# Fitting a minibinder to a mixed aromatic and polar surface

The site considered here on bacterial dihydroneopterin triphosphate pyrophosphatase poses a problem of mixed chemistry. Aromatic and aliphatic side chains lie among charged and polar groups, so a binder must bury greasy surface without stranding hydrogen-bonding partners.

Target sequence: MNQQPKLEIRQEIPVKSFSVCTYICRSGNGQAQYLLLKRCCSYMKGVWQGVTGRIEKNETAWQTALREIQEETGLAPDRLYSANTVETFYEATQNCISIIPIFVGFLDGPQTVRLSREHDEYRWLPADQAKELLLFTQQKQTIDYLEQEFIRKPPLECLKIEL

Starting 92-residue minibinder: SFPYGLSAADQDEANRLYEIGERAADRAGLGDLSIIQIAQIANILAFKLQQRREAGLDDLSDDELEEFVYRHLYRNADRLRSGRISVYQALN

Here is the predicted structure of the unmutated complex.
């Protein structure tokens, strides 16, 4: 008889991808400026973020990104790209991995930001200042990635979301 | 919405639980806990309510949730201030 049965019990933790985040960029004298929004809801009040939201029934992630941009900022980006990256973290309370698809939008001309009730302030910031306001290291890393892949060189056109 | 950490489906519930955690922390002499720490308390409460609902139990009241948080924070206040334990460890 086989004395060492294979240990087959394996715990897998869930992966959840229920939200998206978009960073909106405009040009400012040789530097990209990133739109950050300051939360005014009780949960995480005063924390700065990109444009985020939950994916609704029957939406793709990029459809969610467009809807949330309009709802939270009133903006209509002239170009929208998959950033070809995600932000991920382990959430200990629910023992899950969360994955947030990232998008980047560009304004090629002036547009006025009109905040929803969820945010009480916005700022257009160059990369270093945006990183200082963002709370989590992965968000700061996303800004550096966008600088490298979307600002310091032309965006890859295969990543463009056809509007 | 804020995608880091909170698993509750309802933003109104997330805000309510955050405010409960904030009040409990203030009562426990921990009014200087960070935004992240209070959000972690809210997340733990949301998960507790979810587990109770799945078990067919009634929701805890706001007062009951606040007392739960207060007692655990108060008992662990020194260790929390010194950074020896996390909020997650204090409430579990």
């Amino acid at each position: 008889m086989n004395q060492q049965p294979k240990l087959e019990i394996r715990q897998e933790i869930p992966v959840k991808s229920f939200s998206v985040c978009t960073y909106i960029c405009r040009s400012g004298n040789g530097q990209a400026q990133y739109l950050l929004l300051k939360r005014c809801c009780s949960y995480m009040k005063g924390v700065w973020q990109g444009v985020t939201g939950r994916i609704e029934k029957n939406e793709t992630a990029w459809q969610t990104a467009l809807r949330e941009i309009q709802e939270e900022t009133g903006l209509a980006p002239d170009r929208l790209y998959s950033a070809n990256t995600v932000e991920t973290f382990y959430e200990a309370t629910q023992n899950c991995i969360s994955i947030i698809p990232i998008f980047v939008g560009f304004l090629d001309g002036p547009q006025t930001v009109r905040l929803s009730r969820e945010h009480d302030e916005y700022r257009w910031l160059p990369a270093d200042q945006a990183k200082e306001l963002l709370l989590f290291t992965q968000q700061k890393q996303t800004i550096d990635y966008l600088e490298q892949e979307f600002i310091r060189k032309p965006p890859l056109e295969c990543l463009k979301i056809e509007l | 919405s804020f995608p880091y950490g909170l698993s509750a489906a309802d933003q109104d519930e997330a805000n309510r639980l955050y405010e409960i955690g904030e009040r409990a922390a203030d009562r426990a002499g921990l009014g200087d806990l960070s935004i992240i720490q209070i959000a972690q308390i809210a997340n733990i409460l949301a998960f507790k309510l979810q587990q109770r609902r799945e078990a067919g139990l009634d929701d805890l009241s706001d007062d009951e949730l606040e007392e739960f948080v207060y007692r655990h924070l108060y008992r662990n206040a020194d260790r929390l201030r010194s950074g020896r334990i996390s909020v997650y460890q204090a409430l579990n």

All structures and binding outcomes below are computed, not measured. Each mutant is built from and compared with the reference, the best design so far. Residues belong to the binder unless assigned to the target.

## 1. Y4F and F47V

The model says Y4F with F47V leaves binding about the same, and the reference stands. In the N-terminal loop, Tyr4 hydrogen-bonds to target Glu87; Phe4 cannot, and rests against target Glu91 and Phe136. In helix 2, Val47 hardly reaches target Thr93 and Gln94, which Phe47 covers. New packing elsewhere, including Pro3 against target Phe89, may compensate.

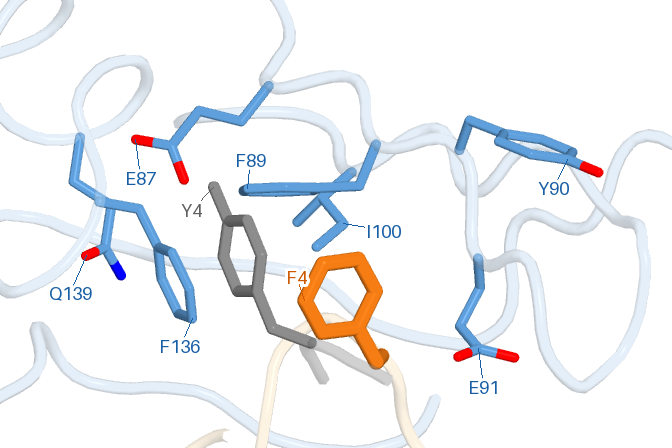
Y4F near target Glu87, Glu91 and Phe136, with the old side chain gray, the new one orange and target residues blue. Throughout, dashed lines are the polar contacts of just the one model drawn; the text goes by what most predictions agree on, which may be fewer bonds.

## 2. G5A

With G5A, predicted binding stays put, as does the reference. Gly5 only grazes the target. Ala5 makes a backbone hydrogen bond to target Tyr43, but Phe2 loses its packing against that residue, perhaps an even exchange.

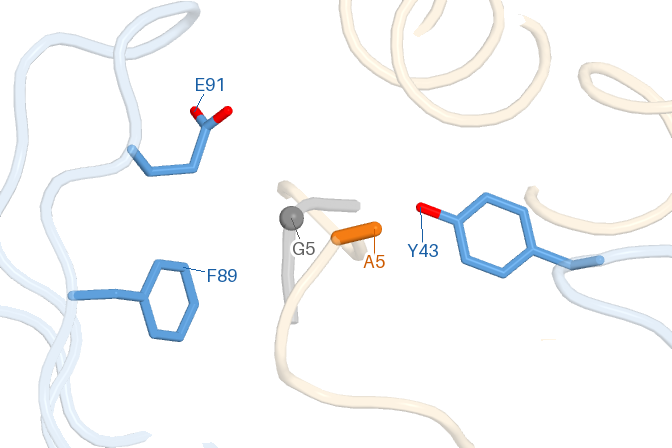
G5A beside target Tyr43, Phe89 and Glu91.

## 3. A39W and N43Y

For A39W with N43Y, the computed verdict is unfavorable. In helix 2, Ala39 lies against target Tyr43 and Met44, while Asn43 hydrogen-bonds to that tyrosine. The mutant cannot be placed reliably. Two large rings may overcrowd this face, although neither is tested alone.

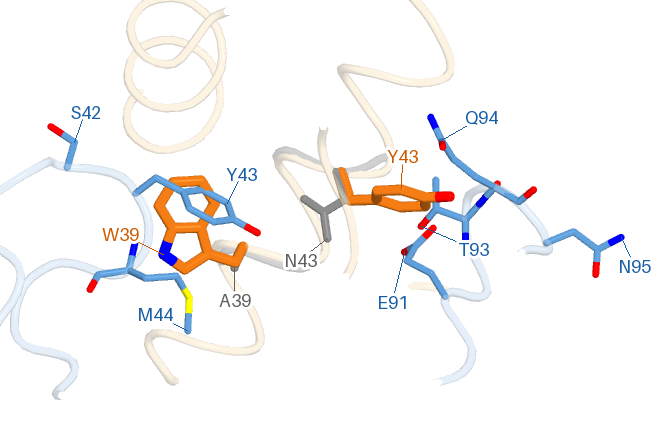
A39W and N43Y laid onto the reference pose, near target Tyr43, Met44 and Gln94.

## 4. A14R, A42V and N43H

Following A14R, A42V and N43H, the complex shows impaired predicted binding. Ala14 in helix 1, and Ala42 and Asn43 in helix 2, all contact target Tyr43. Enlarging them together leaves no dependable pose, plausibly because the ring loses its room.

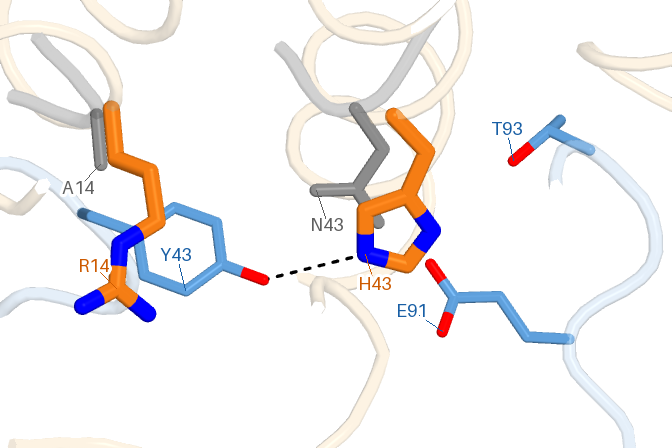
N43H and A14R with target Tyr43, Glu91 and Thr93.

## 5. G5P and L6F

G5P with L6F is predicted to be better and becomes the reference. Pro5, like the glycine, touches the target only lightly, while Phe6 leans on target Glu91 instead of target Tyr43, the partner of Leu6. Proline may stiffen the loop usefully, but the contacts do not establish which mutation helps.

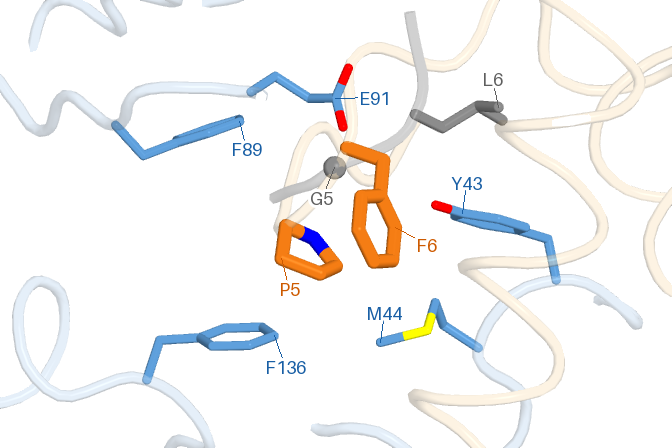
L6F and G5P near target Tyr43, Glu91 and Phe136, with the old binder laid onto the new pose.

## 6. A14G and N43L

The model says A14G with N43L greatly weakens the interface. In this reference, Asn43 hydrogen-bonds to target Glu91 and Gln94, which a leucine side chain cannot do. Glycine removes the methyl facing target Tyr43 and may loosen helix 1. Either could explain why no credible pose emerges.

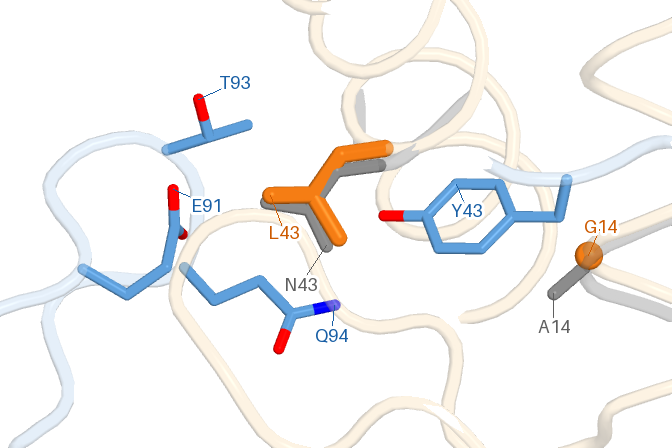
N43L and A14G with target Tyr43, Glu91 and Gln94.

## 7. N43S

With N43S alone, predicted binding goes up, and the mutation is carried forward. Serine gives up the bond to target Glu91, but sits against target Thr93 and bonds to target Gln94 through both backbone and side chain. A shorter polar group apparently fits better here. Tyr4 also gains contact with target Gln138.

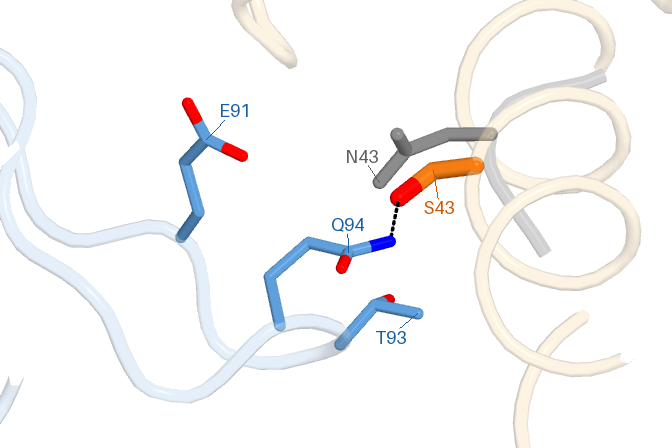
N43S beside target Glu91, Thr93 and Gln94.

## 8. P3F, I36L and F47Y

For P3F, I36L and F47Y together, the modelled verdict is unfavorable. Leu36 still meets target Leu135 and Phe136, and Tyr47 still meets target Gln94. Phe3, however, trades the proline's partners, target Thr52 and Ile100, for target Met44 and Phe136. Ser1 loses its bonds to target Ser19 and Gln49, suggesting a disturbed N-terminus.

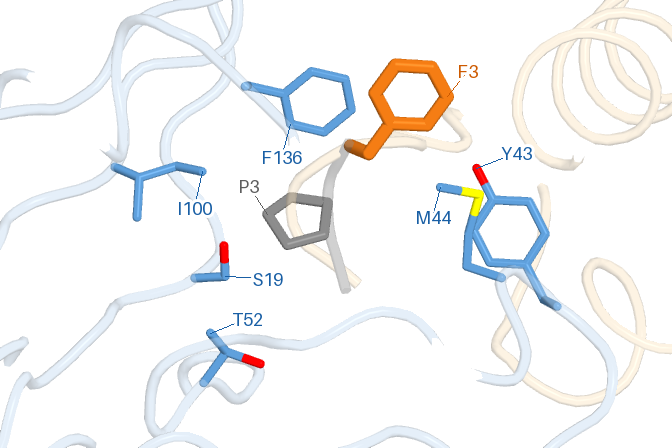
P3F among target Met44, Thr52, Ile100 and Phe136.

## 9. Y18E

Following Y18E, the complex shows severely impaired predicted binding. Tyr18, in helix 1, covers target Ser42, Tyr43 and Met44; with glutamate, the model finds no trustworthy arrangement. A carboxylate is probably a poor substitute for a ring on this largely nonpolar patch.

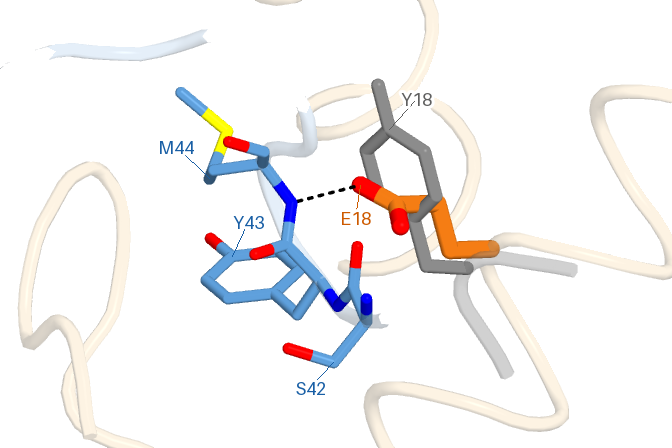
Y18E beside target Ser42, Tyr43 and Met44.

## 10. Y4R and A14V

Y4R with A14V is predicted to be far worse. Tyr4 nestles among target Phe89, Ile100 and Phe136, and Ala14 abuts target Tyr43. The mutant's placement is uncertain. Arginine may bring charge into greasy surroundings, or branched valine may crowd the target's ring.

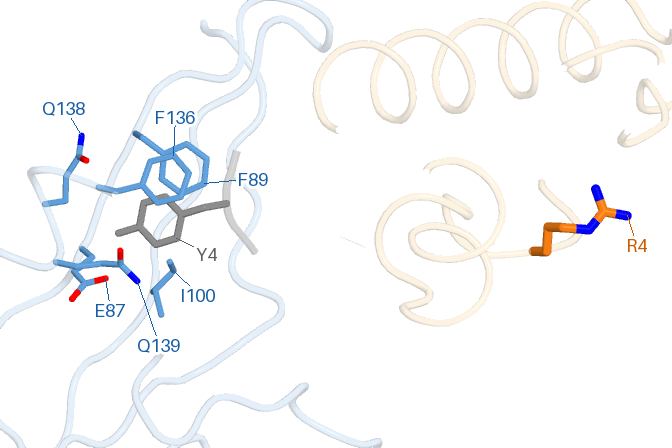
Y4R laid onto the reference pose, near target Glu87, Phe89, Ile100 and Phe136.

## 11. F6P

The model says F6P weakens the interface. Phe6 now contacts target Tyr43 through both packing and a backbone hydrogen bond. Proline, lacking an aromatic ring and an amide hydrogen, keeps neither and merely brushes target Arg54. The pose shifts, and a new salt bridge from Asp10 to that arginine apparently fails to compensate.

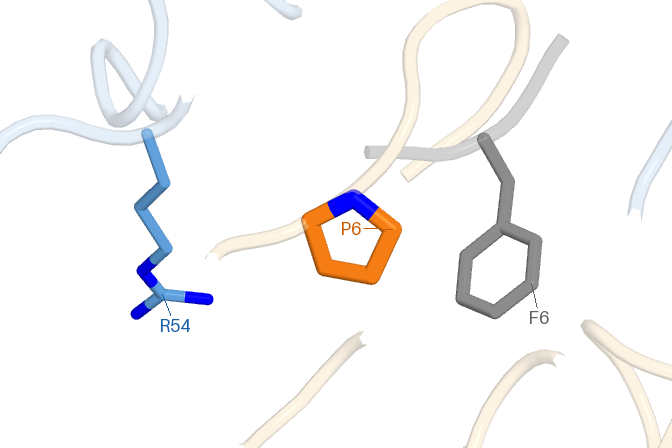
F6P near target Arg54, with the old binder laid onto the new pose.

## 12. F6L and S7Q

With F6L and S7Q, predicted binding goes down. Leu6 still touches target Tyr43 but lacks the backbone bond. Gln7 loses the serine's backbone bonds to target Lys16 and Glu91, and scarcely reaches target Phe18 and Ile100. The loop seems less well anchored.

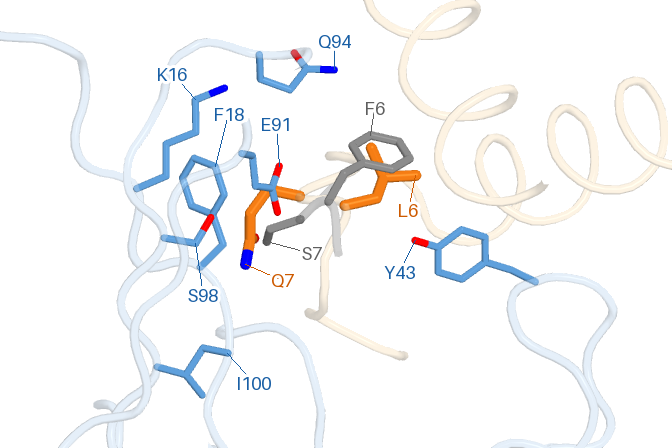
S7Q and F6L with target Lys16, Phe18, Tyr43 and Glu91.

## 13. S7H, Q11D and E19P

For S7H, Q11D and E19P, the computed verdict is strongly favorable, and this mutant becomes the reference. His7 keeps the serine's backbone bonds, rests against target Phe18 and hydrogen-bonds to target Ser19 and Ser98, a role suited to a polar ring. In helix 1, Asp11 forms a salt bridge with target Arg54, where Gln11 has no steady contact. Pro19 still touches target Ser42 but loses the glutamate's hydrogen bond. The individual contributions remain unresolved.

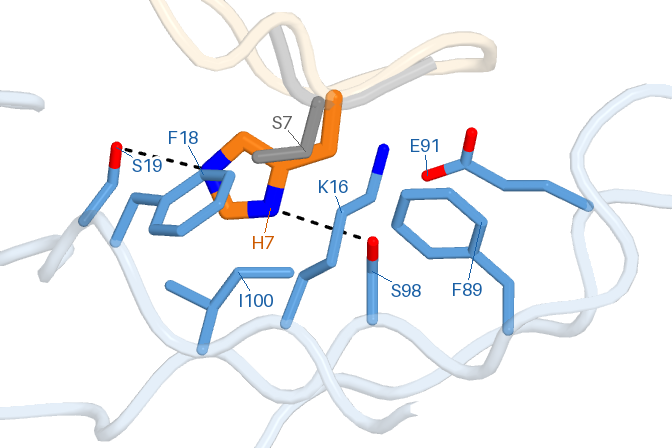
S7H among target Lys16, Phe18, Ser19, Glu91 and Ser98.

## 14. Y18K

Following Y18K, the complex shows sharply impaired predicted binding. Removing the ring from target Tyr43 and Met44 again leaves no reliable pose. Since both charges fare badly, the likely need is for a broad, uncharged surface.

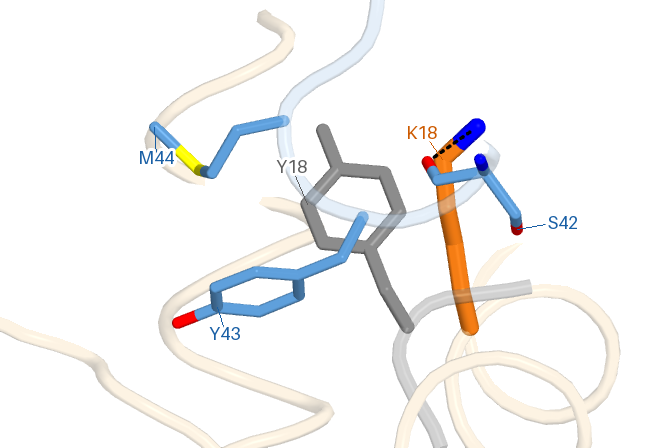
Y18K beside target Ser42, Tyr43 and Met44.

## 15. Y4K and A39L

Y4K with A39L is predicted to be far worse, and the binder cannot be docked convincingly. Lysine removes the ring lying against target Phe89 and Phe136, while leucine adds bulk where Ala39 meets target Tyr43 and Met44. Either could be responsible.

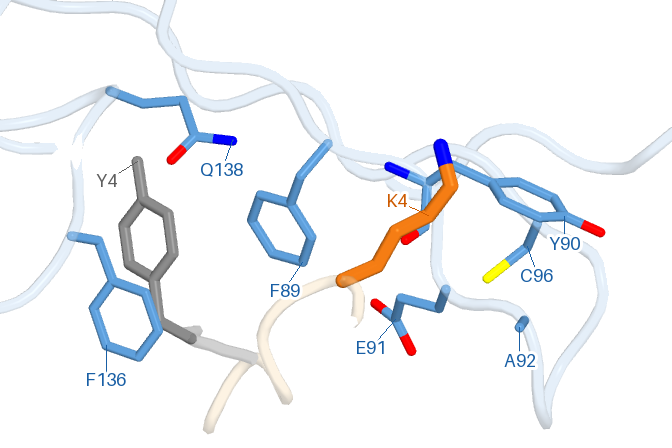
Y4K laid onto the reference pose, near target Phe89, Glu91 and Phe136.

## 16. S43H

The model says S43H weakens the interface. Histidine loses the serine's hydrogen bonds to target Gln94 and makes only glancing contact there and at target Thr93. Polarity alone seems insufficient; the side chain probably must also be small.

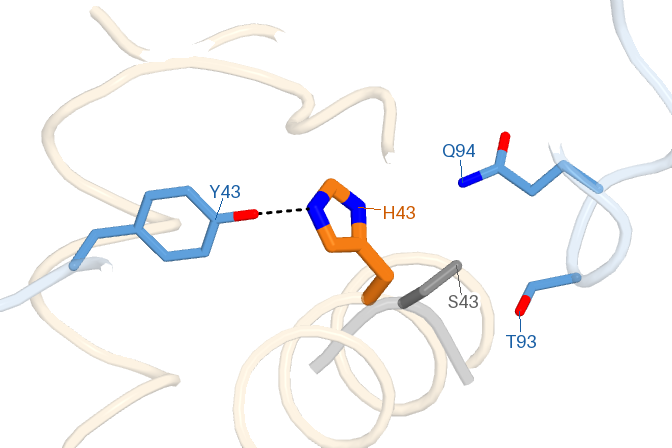
S43H beside target Tyr43, Thr93 and Gln94.

## What the target asks of a binder

The best design is mutant 13, which carries G5P, L6F, S7H, Q11D, E19P and N43S and is predicted to bind far better than the start.

Final sequence: SFPYPFHAADDDEANRLYPIGERAADRAGLGDLSIIQIAQIASILAFKLQQRREAGLDDLSDDELEEFVYRHLYRNADRLRSGRISVYQALN

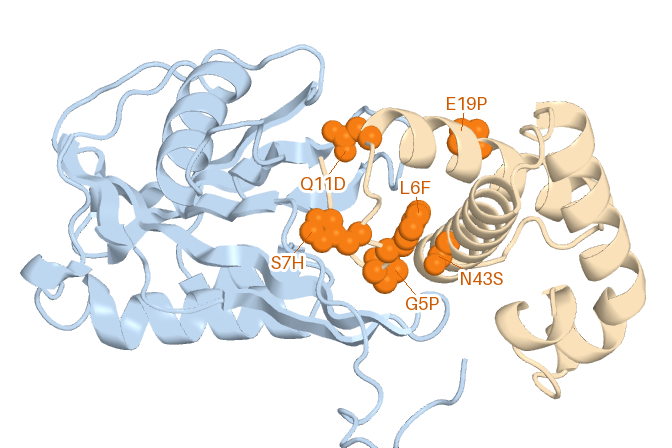
The final complex, with the target pale blue, the binder pale orange and side chains that differ from the start as orange spheres.

The predictions favor enclosing target Tyr43 and Met44 with Phe2, Phe6 and Tyr18, alongside small residues at positions 14 and 39. They favor a ring at position 4 against target Phe136, with the hydroxyl apparently optional, and a small polar residue, best serine, at position 43 facing target Gln94. Pro5 with Phe6, and His7 with Asp11 and Pro19, are supported as groups. In the last of these, the histidine engages target Phe18, Ser19 and Ser98, and the aspartate pairs with target Arg54.

The predictions disfavor either charge at position 18, proline at 6 and histidine at 43. On weaker evidence from combined mutations, they also disfavor positive charge at position 4, bulk at 3, 14 or 39, and glycine at 14.